Q: A tyrosine sits on a loop in an otherwise largely helical site on the target, an anti-sigma factor antagonist from Gammaproteobacteria.

The target sequence is MSVSQNVSFDGKRVQINISGRFDYKVSKDFRDAYRHIPGREGIAYHVDLKEVDFMDSSALGMLLLLREHAKCRGGDVVIEHPSETIDKILKVANFEQLFEIDYSTAGRTGTTI

The starting minibinder is SIPALQKEMMGVAKKVMAVYRKGLDSPEFEKDEPKVMEQYEAEFDVAEKEFMVIFKKIEKLMN

In silico complex, binder last:
């Protein structure tokens, strides 16, 4: 039931952390985490789902809104660390075709940028 | 078929996205967000019911 946000020192990475229930009730906080970022081009938005224990269709809509926001500005969205239950929802919705999903903290891209 | 059902599910998610866009982009949202979101709650509930029907169909086919 909470959304937090961190911006990297160079302003090119925005970390959005969600805990508890990811549903329409966090819609304002989720939108506020990305809409007020200075220097809005080329931003990589990382949505960390590690602490999310519930996700519904409203959350999928919010992720699509963020994707549209990012893509229109030359950026992208990476979904991070979904639990097995949340990952199943993402796979059933075929979000792997739309989003990079990062299941690892150690290996894929975390050491270079 | 799973691909056809996934396309239907994406359609529902896009309907939810459209509801957010109408509510979040309205001038009244900046003025009174809880009131605006309450007006759209029924649309969110309908979309969630549609989503769950499709989700369960896909889940059964994957098992």
């Amino acid at each position: 039931m909470s959304v937090s946000q961190n911006v990297s020192f160079d302003g090119k990475r925005v970390q959005i952390n969600i805990s508890g229930r990811f549903d329409y009730k966090v819609s304002k906080d989720f939108r506020d985490a990305y809409r007020h970022i200075p220097g809005r081009e080329g931003i990589a938005y990382h949505v960390d789902l590690k602490e999310v224990d519930f996700m519904d269709s409203s959350a999928l809509g919010m992720l699509l809104l963020l994707r549209e926001h990012a893509k229109c500005r030359g950026g992208d969205v990476v979904i991070e660390h979904p639990s097995e239950t949340i990952d199943k929802i993402l796979k059933v919705a075929n979000f792997e075709q739309l989003f990079e999903i990062d299941y690892s903290t150690a290996g894929r891209t975390g050491t270079t940028i | 078929s799973i691909p056809a059902l996934q396309k239907e599910m994406m359609g529902v998610a896009k309907k939810v996205m459209a509801v957010y866009r109408k509510g979040l982009d309205s001038p009244e949202f900046e003025k009174d967000e809880p009131k605006v979101m309450e007006q759209y709650e029924a649309e969110f509930d309908v979309a969630e019911k549609e989503f769950m029907v499709i989700f369960k169909k896909i889940e059964k086919l994957m098992n």

How are its mutations judged?

A: Each round is compared with the parent, the best design so far. Both the structures and the effects on binding are computed predictions, not measurements.

Q: Binder Phe44, in helix 3, rests against that tyrosine, target Tyr24. Is Phe44→Tyr expected to enhance or reduce affinity?

A: It is expected to do neither, so the parent stays. Tyr44 has no lasting target contact, suggesting that this ring pairing contributes little.

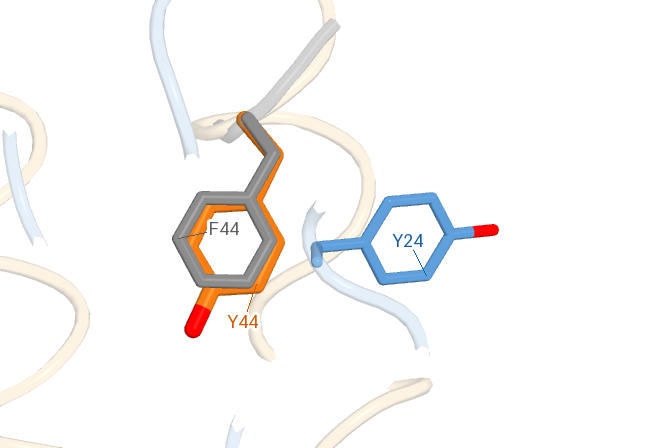
Phe44→Tyr near target Tyr24, with the old side chain gray, the new one orange and the target blue. Dashes in these pictures mark polar contacts in a single prediction; the description keeps to bonds found in a majority of the models.

Q: Binder Tyr20, in helix 1, touches target Tyr24, Ser27, Gly61, Met62 and Leu65 and hydrogen-bonds to Ser58's backbone. Is Tyr20→Phe/Phe44→Leu worse at binding than the parent?

A: No, it is predicted to be far better and becomes the parent. Phe20 gives up the hydrogen bond and target Gly61 and Leu65, while Leu44 keeps target Tyr24. Burying the hydroxyl may cost more than its bond repays, but neither mutation can be credited alone.

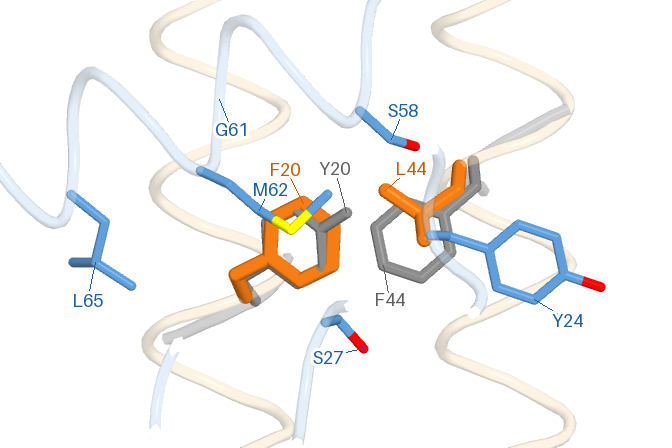
Tyr20→Phe/Phe44→Leu with target Tyr24, Ser58 and Met62.

Q: Binder Glu41, in helix 3, also meets target Tyr24. What is the net effect of Glu41→Lys?

A: A predicted gain in binding, and it is kept. Lys41 touches the same tyrosine, so the contacts don't explain the gain.

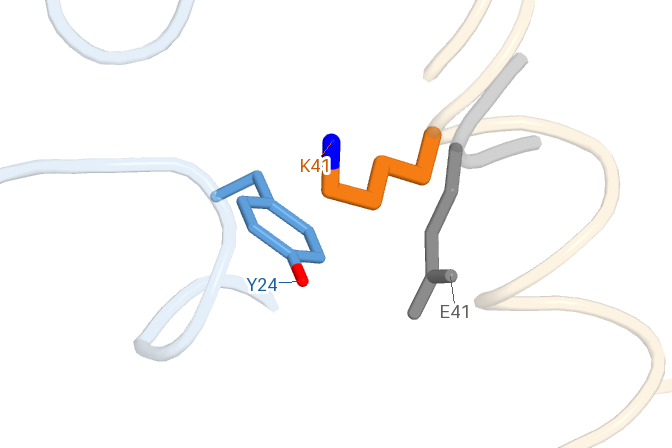
Glu41→Lys beside target Tyr24.

Q: Binder Met10, in helix 1, contacts target Leu64, Phe95 and Leu98; binder Phe51, in helix 3, contacts target Ser57, Leu60 and Ile89. Would Met10→Gly/Phe51→Leu be a step backward?

A: Yes, predicted binding worsens sharply, and the pair is dropped. Gly10 has no stable contact, and Leu51 retains only target Ser57. Lost hydrophobic packing is a likely cause, and glycine may also loosen the helix.

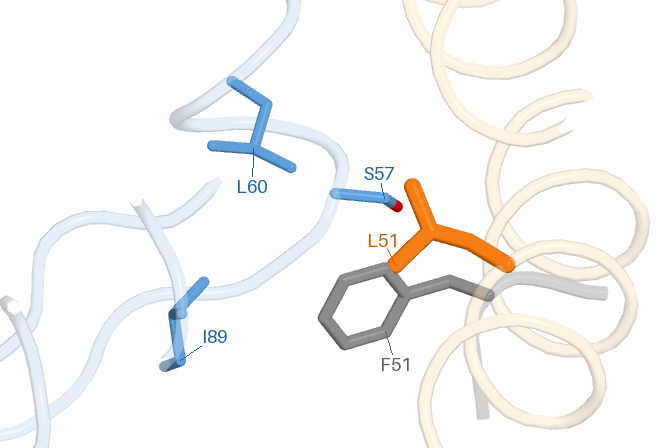
Phe51→Leu with target Ser57, Leu60 and Ile89.

Q: Binder Ala13, in helix 1, touches target Leu60. How does Ala13→Leu change affinity?

A: It is predicted to raise it, and is carried forward. Leu13 reaches target Ser57, Leu60, Leu64 and Phe95, although binder Met10 loses target Phe95 and Leu98. The longer side chain probably fills space that alanine leaves empty.

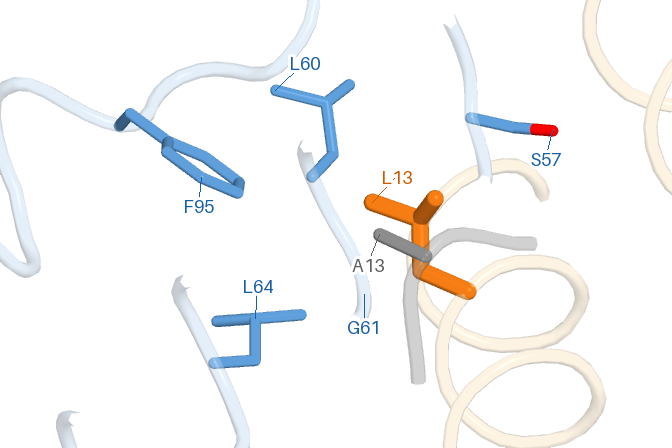
Ala13→Leu among target Ser57, Leu60, Leu64 and Phe95.

Q: Binder Met9, in helix 1, covers target Val92 and Ala93; binder Glu30, in helix 2, forms a salt bridge with target Arg35. Should Met9→Val/Glu30→Leu enhance or reduce affinity?

A: Neither is expected, so the parent stands. Val9 keeps only target Ala93 and the bridge disappears, suggesting that the lost contacts are dispensable.

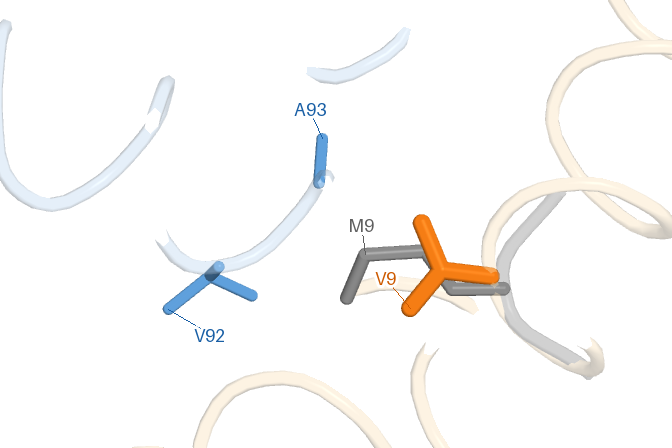
Met9→Val beside target Val92 and Ala93.

Q: Binder Ala47, in helix 3, grazes target Ser57. Does Ala47→Leu bind worse than the parent?

A: No, they are predicted to be comparable, and the parent stays. Leucine also only skims that serine, apparently adding little packing.

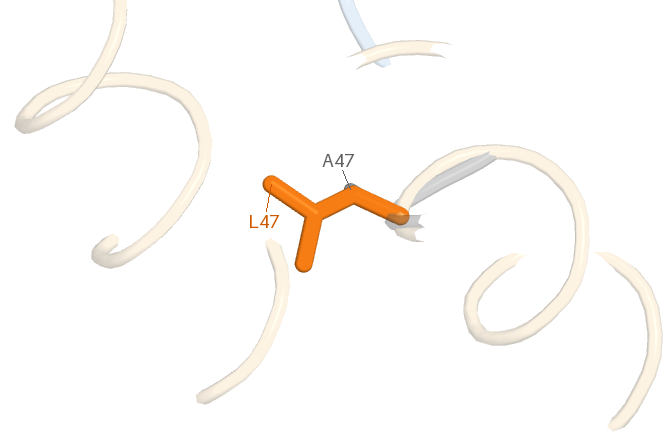
Ala47→Leu, with no target residue near enough to draw.

Q: Binder Phe20 now contacts target Tyr24, Ser27, Ser58, Met62 and Leu65. What is the net effect of Phe20→Ile?

A: A computed gain in binding, giving a new parent. Ile20 touches only target Ser58 and Leu65, but binder Leu24 gains target Lys28, and binder Tyr40 hydrogen-bonds to target Ser27. The smaller residue may let its neighbours settle closer in this parent.

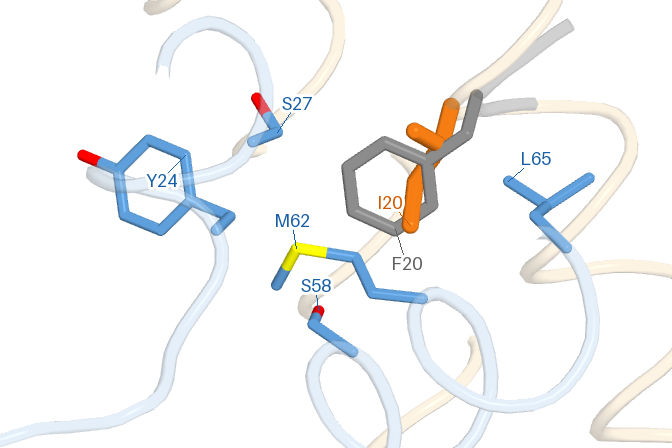
Phe20→Ile with target Tyr24, Ser58, Met62 and Leu65.

Q: Given that hydrogen bond from helix 3, would Tyr40→Met/Ala47→Leu be a step backward?

A: No, it is a predicted step forward, and both are kept. Met40 merely brushes target Ser27, as Leu47 does target Ser57. Leu47 alone is neutral in the earlier parent, which points toward Met40, though the contacts offer no explanation.

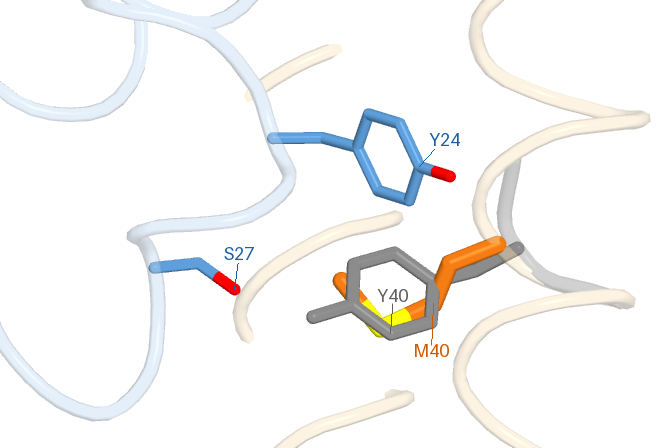
Tyr40→Met near target Tyr24 and Ser27.

Q: Binder Gln6, in helix 1, touches target Asn94 and hydrogen-bonds to target Val92's backbone. How does Gln6→Arg change affinity?

A: Predicted affinity hardly moves, so Gln6 stays. Arg6 adds a bond to target Lys91's backbone, perhaps offset by binder Met9 losing target Val92.

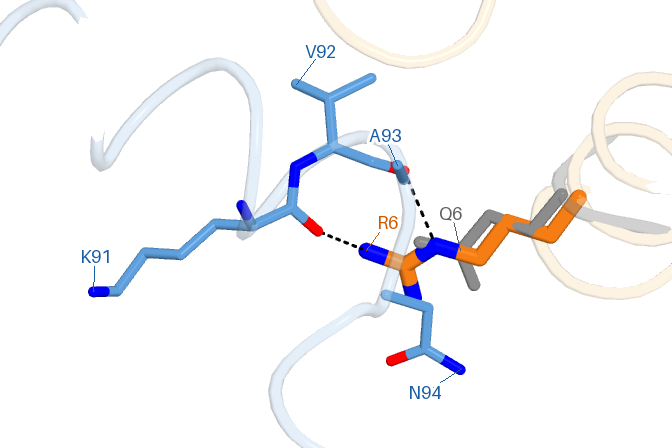
Gln6→Arg with target Lys91, Val92 and Asn94.

Q: Binder Ile20 lies against target Ser58 and Leu65, while binder Glu30 now lacks a steady partner. Is Ile20→Phe/Glu30→Lys expected to strengthen or weaken binding?

A: It is expected to do neither, and the parent remains. Phe20 regains its broader contacts, binder Leu24 loses target Lys28, and Lys30 finds no lasting partner. Isoleucine's advantage may depend on its surroundings, or be masked by the second mutation.

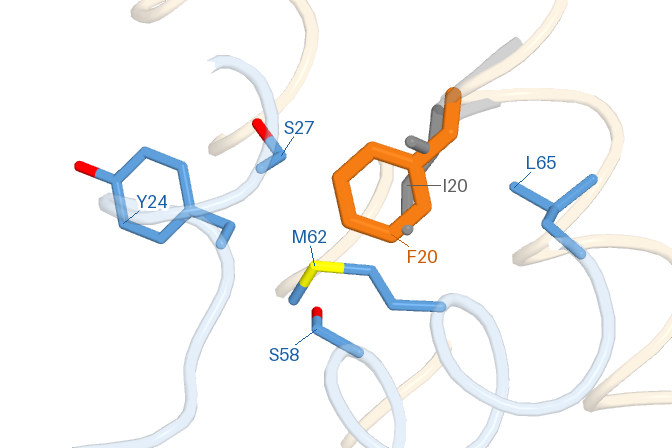
Ile20→Phe with target Tyr24, Ser58, Met62 and Leu65.

Q: Binder Phe55, in helix 3, sits on target Ile89 and Val92. Is Gln6→Arg/Phe55→Leu worse than the parent?

A: No, modelled binding is similar, and neither is kept. Leu55 holds only target Val92, and binder Glu59 loses its salt bridge to target Lys88. Arg6's extra backbone bond may compensate.

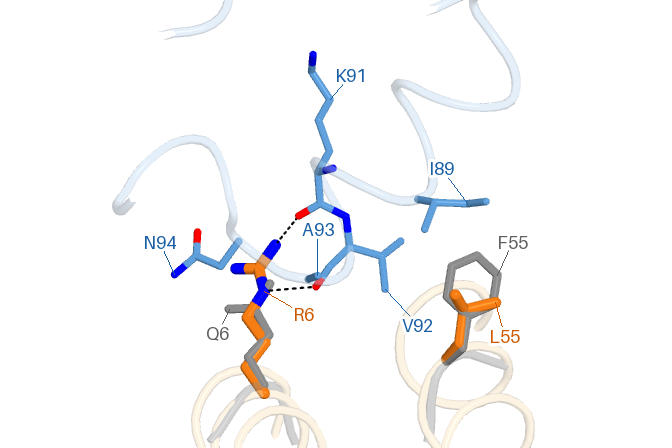
Gln6→Arg/Phe55→Leu with target Ile89, Lys91, Val92 and Asn94.

Q: Binder Phe29, in helix 2, leans on target Lys28. What is the net effect of Phe29→Trp?

A: None is predicted, so Phe29 stays. Tryptophan meets the same lysine, and its larger ring seems to find nothing more to cover.

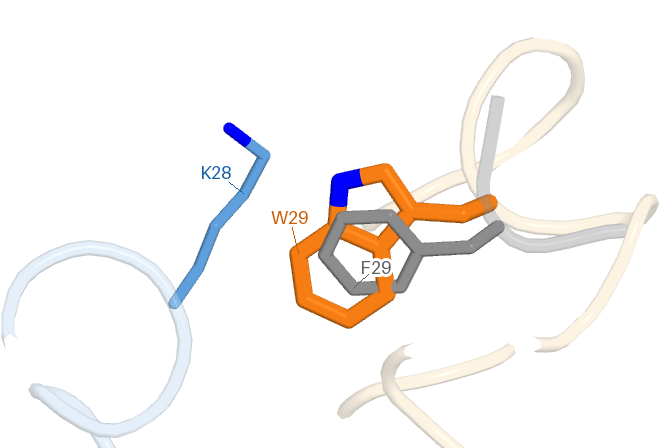
Phe29→Trp beside target Lys28.

Q: In binder helix 1, Val16 touches target Ser57 and Arg21 forms a salt bridge with target Glu68. Would Val16→Leu/Arg21→Ile set the binder back?

A: No, the prediction is more like standing still, and the parent holds. Leu16 keeps the serine, while Ile21 trades the bridge for packing against target Leu65, plausibly an even exchange.

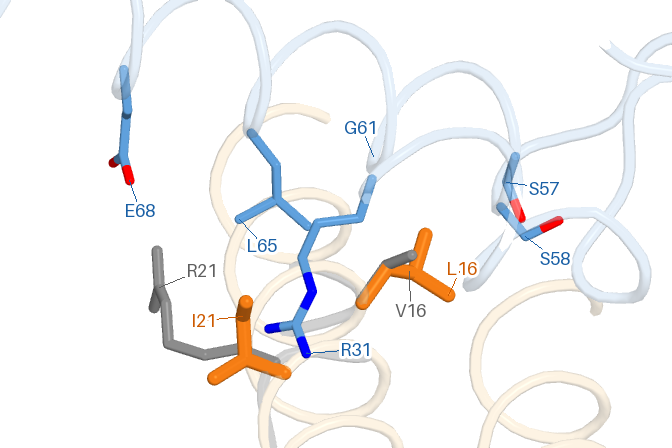
Val16→Leu/Arg21→Ile with target Ser57, Leu65 and Glu68.

Q: Binder Gln6 bonds to target Val92, and binder Leu13 contacts target Ser57, Leu60, Leu64 and Phe95. How does Gln6→His/Leu13→Gln change affinity?

A: It is expected to leave it about the same, and is not adopted. Gln13 loses target Leu60 and Phe95 but hydrogen-bonds to target Ser57's backbone, and His6 adds a bond to target Asn94. Polar contacts may make up for lost packing.

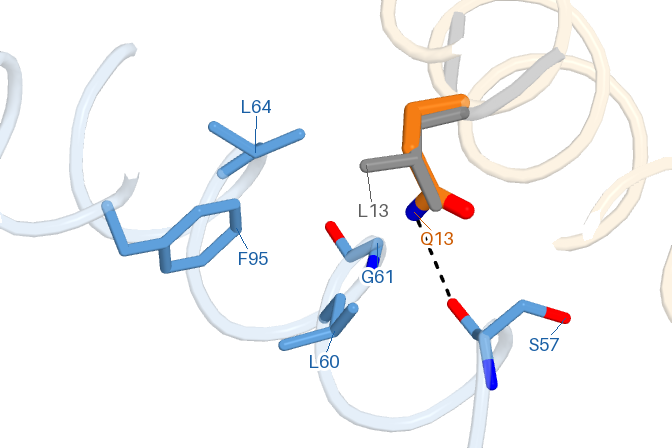
Leu13→Gln among target Ser57, Leu60, Leu64 and Phe95.

Q: Binder Glu38, in helix 3, has no persistent target contact. Should Glu38→Lys enhance or reduce affinity?

A: Neither, by prediction, so Glu38 stays. Lys38 is equally unengaged, which probably explains why reversing the charge matters little.

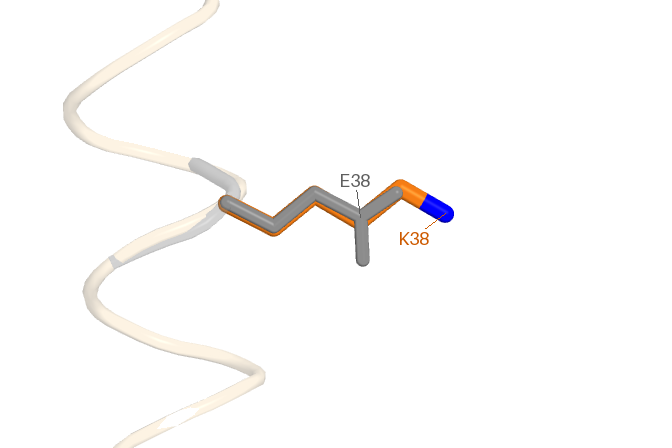
Glu38→Lys, with no target residue near enough to draw.

Q: Binder Leu47 skims target Ser57, and binder Phe51 rests on target Ser57 and Leu60. Does Leu47→Tyr/Phe51→Leu bind worse?

A: No, computed binding is comparable, and the parent stays. Tyr47 makes no firm contact, and Leu51 keeps only the serine. This tolerance suggests that Gly10 drives the earlier large loss, although the parents differ.

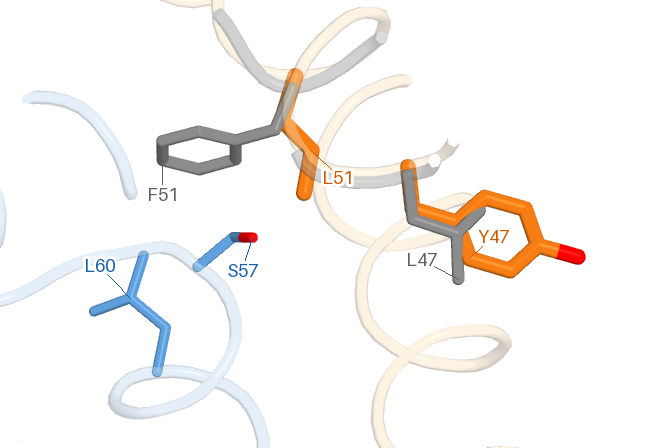
Leu47→Tyr/Phe51→Leu near target Ser57 and Leu60.

Q: Binder Met9 and Met62, the latter in helix 3, both touch target Val92. What is the net effect of Met9→Val/Met62→Phe?

A: No net effect is predicted, and neither is kept. Val9 loses target Val92 while Phe62 adds target Lys91, possibly balancing out.

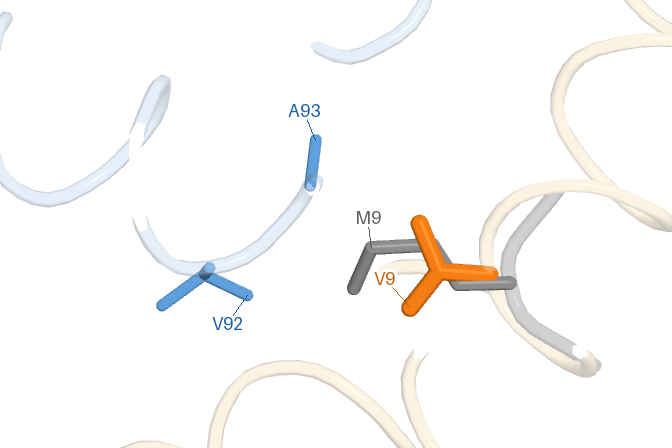
Met9→Val beside target Val92 and Ala93.

Q: Which design ranks best overall?

A: The one carrying Ala13→Leu/Tyr20→Ile/Tyr40→Met/Glu41→Lys/Phe44→Leu/Ala47→Leu. It is predicted to bind far better than the start, with a confidently modelled interface.

Its sequence is SIPALQKEMMGVLKKVMAVIRKGLDSPEFEKDEPKVMEQMKAELDVLEKEFMVIFKKIEKLMN

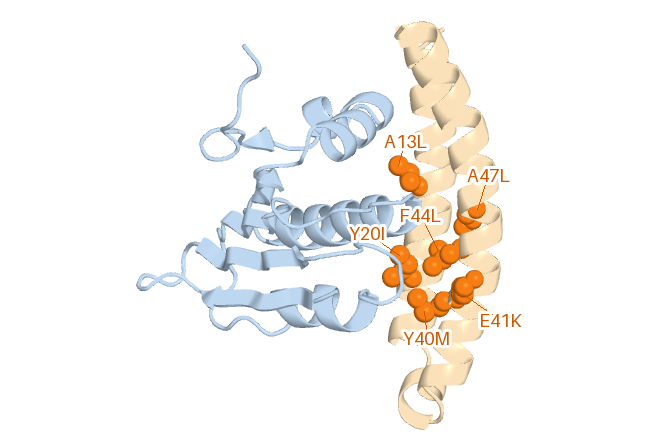
The final complex, with the target pale blue, the binder pale orange and side chains that differ from the start as orange spheres.

Q: What does this target want from a binder?

A: The predictions favor hydrophobic side chains along binder helix 1, with Met10, Leu13 and Met17 covering target Leu60, Leu64, Leu65 and Phe95. Binder position 13 does better with leucine than alanine, and position 20 suits isoleucine or phenylalanine. Near target Tyr24 and Ser27, the favored binder set is Met40, Lys41 and Leu44, none of them aromatic.

Binder Phe51 and Phe55 extend the packing to target Leu60, Ile89 and Val92, though each tolerates leucine in the pairs with Tyr47 and Arg6, respectively. Binder Gln6 and the unvaried Glu48 hydrogen-bond to the target backbone, and position 6 accepts other donors.

The predictions argue against stripping the hydrophobic face, particularly with glycine at binder position 10, and more tentatively against tyrosine at 20. Extra hydrogen bonds at position 6 or a bigger ring at 29 bring no computed gain, and variants that lose a salt bridge show little predicted cost.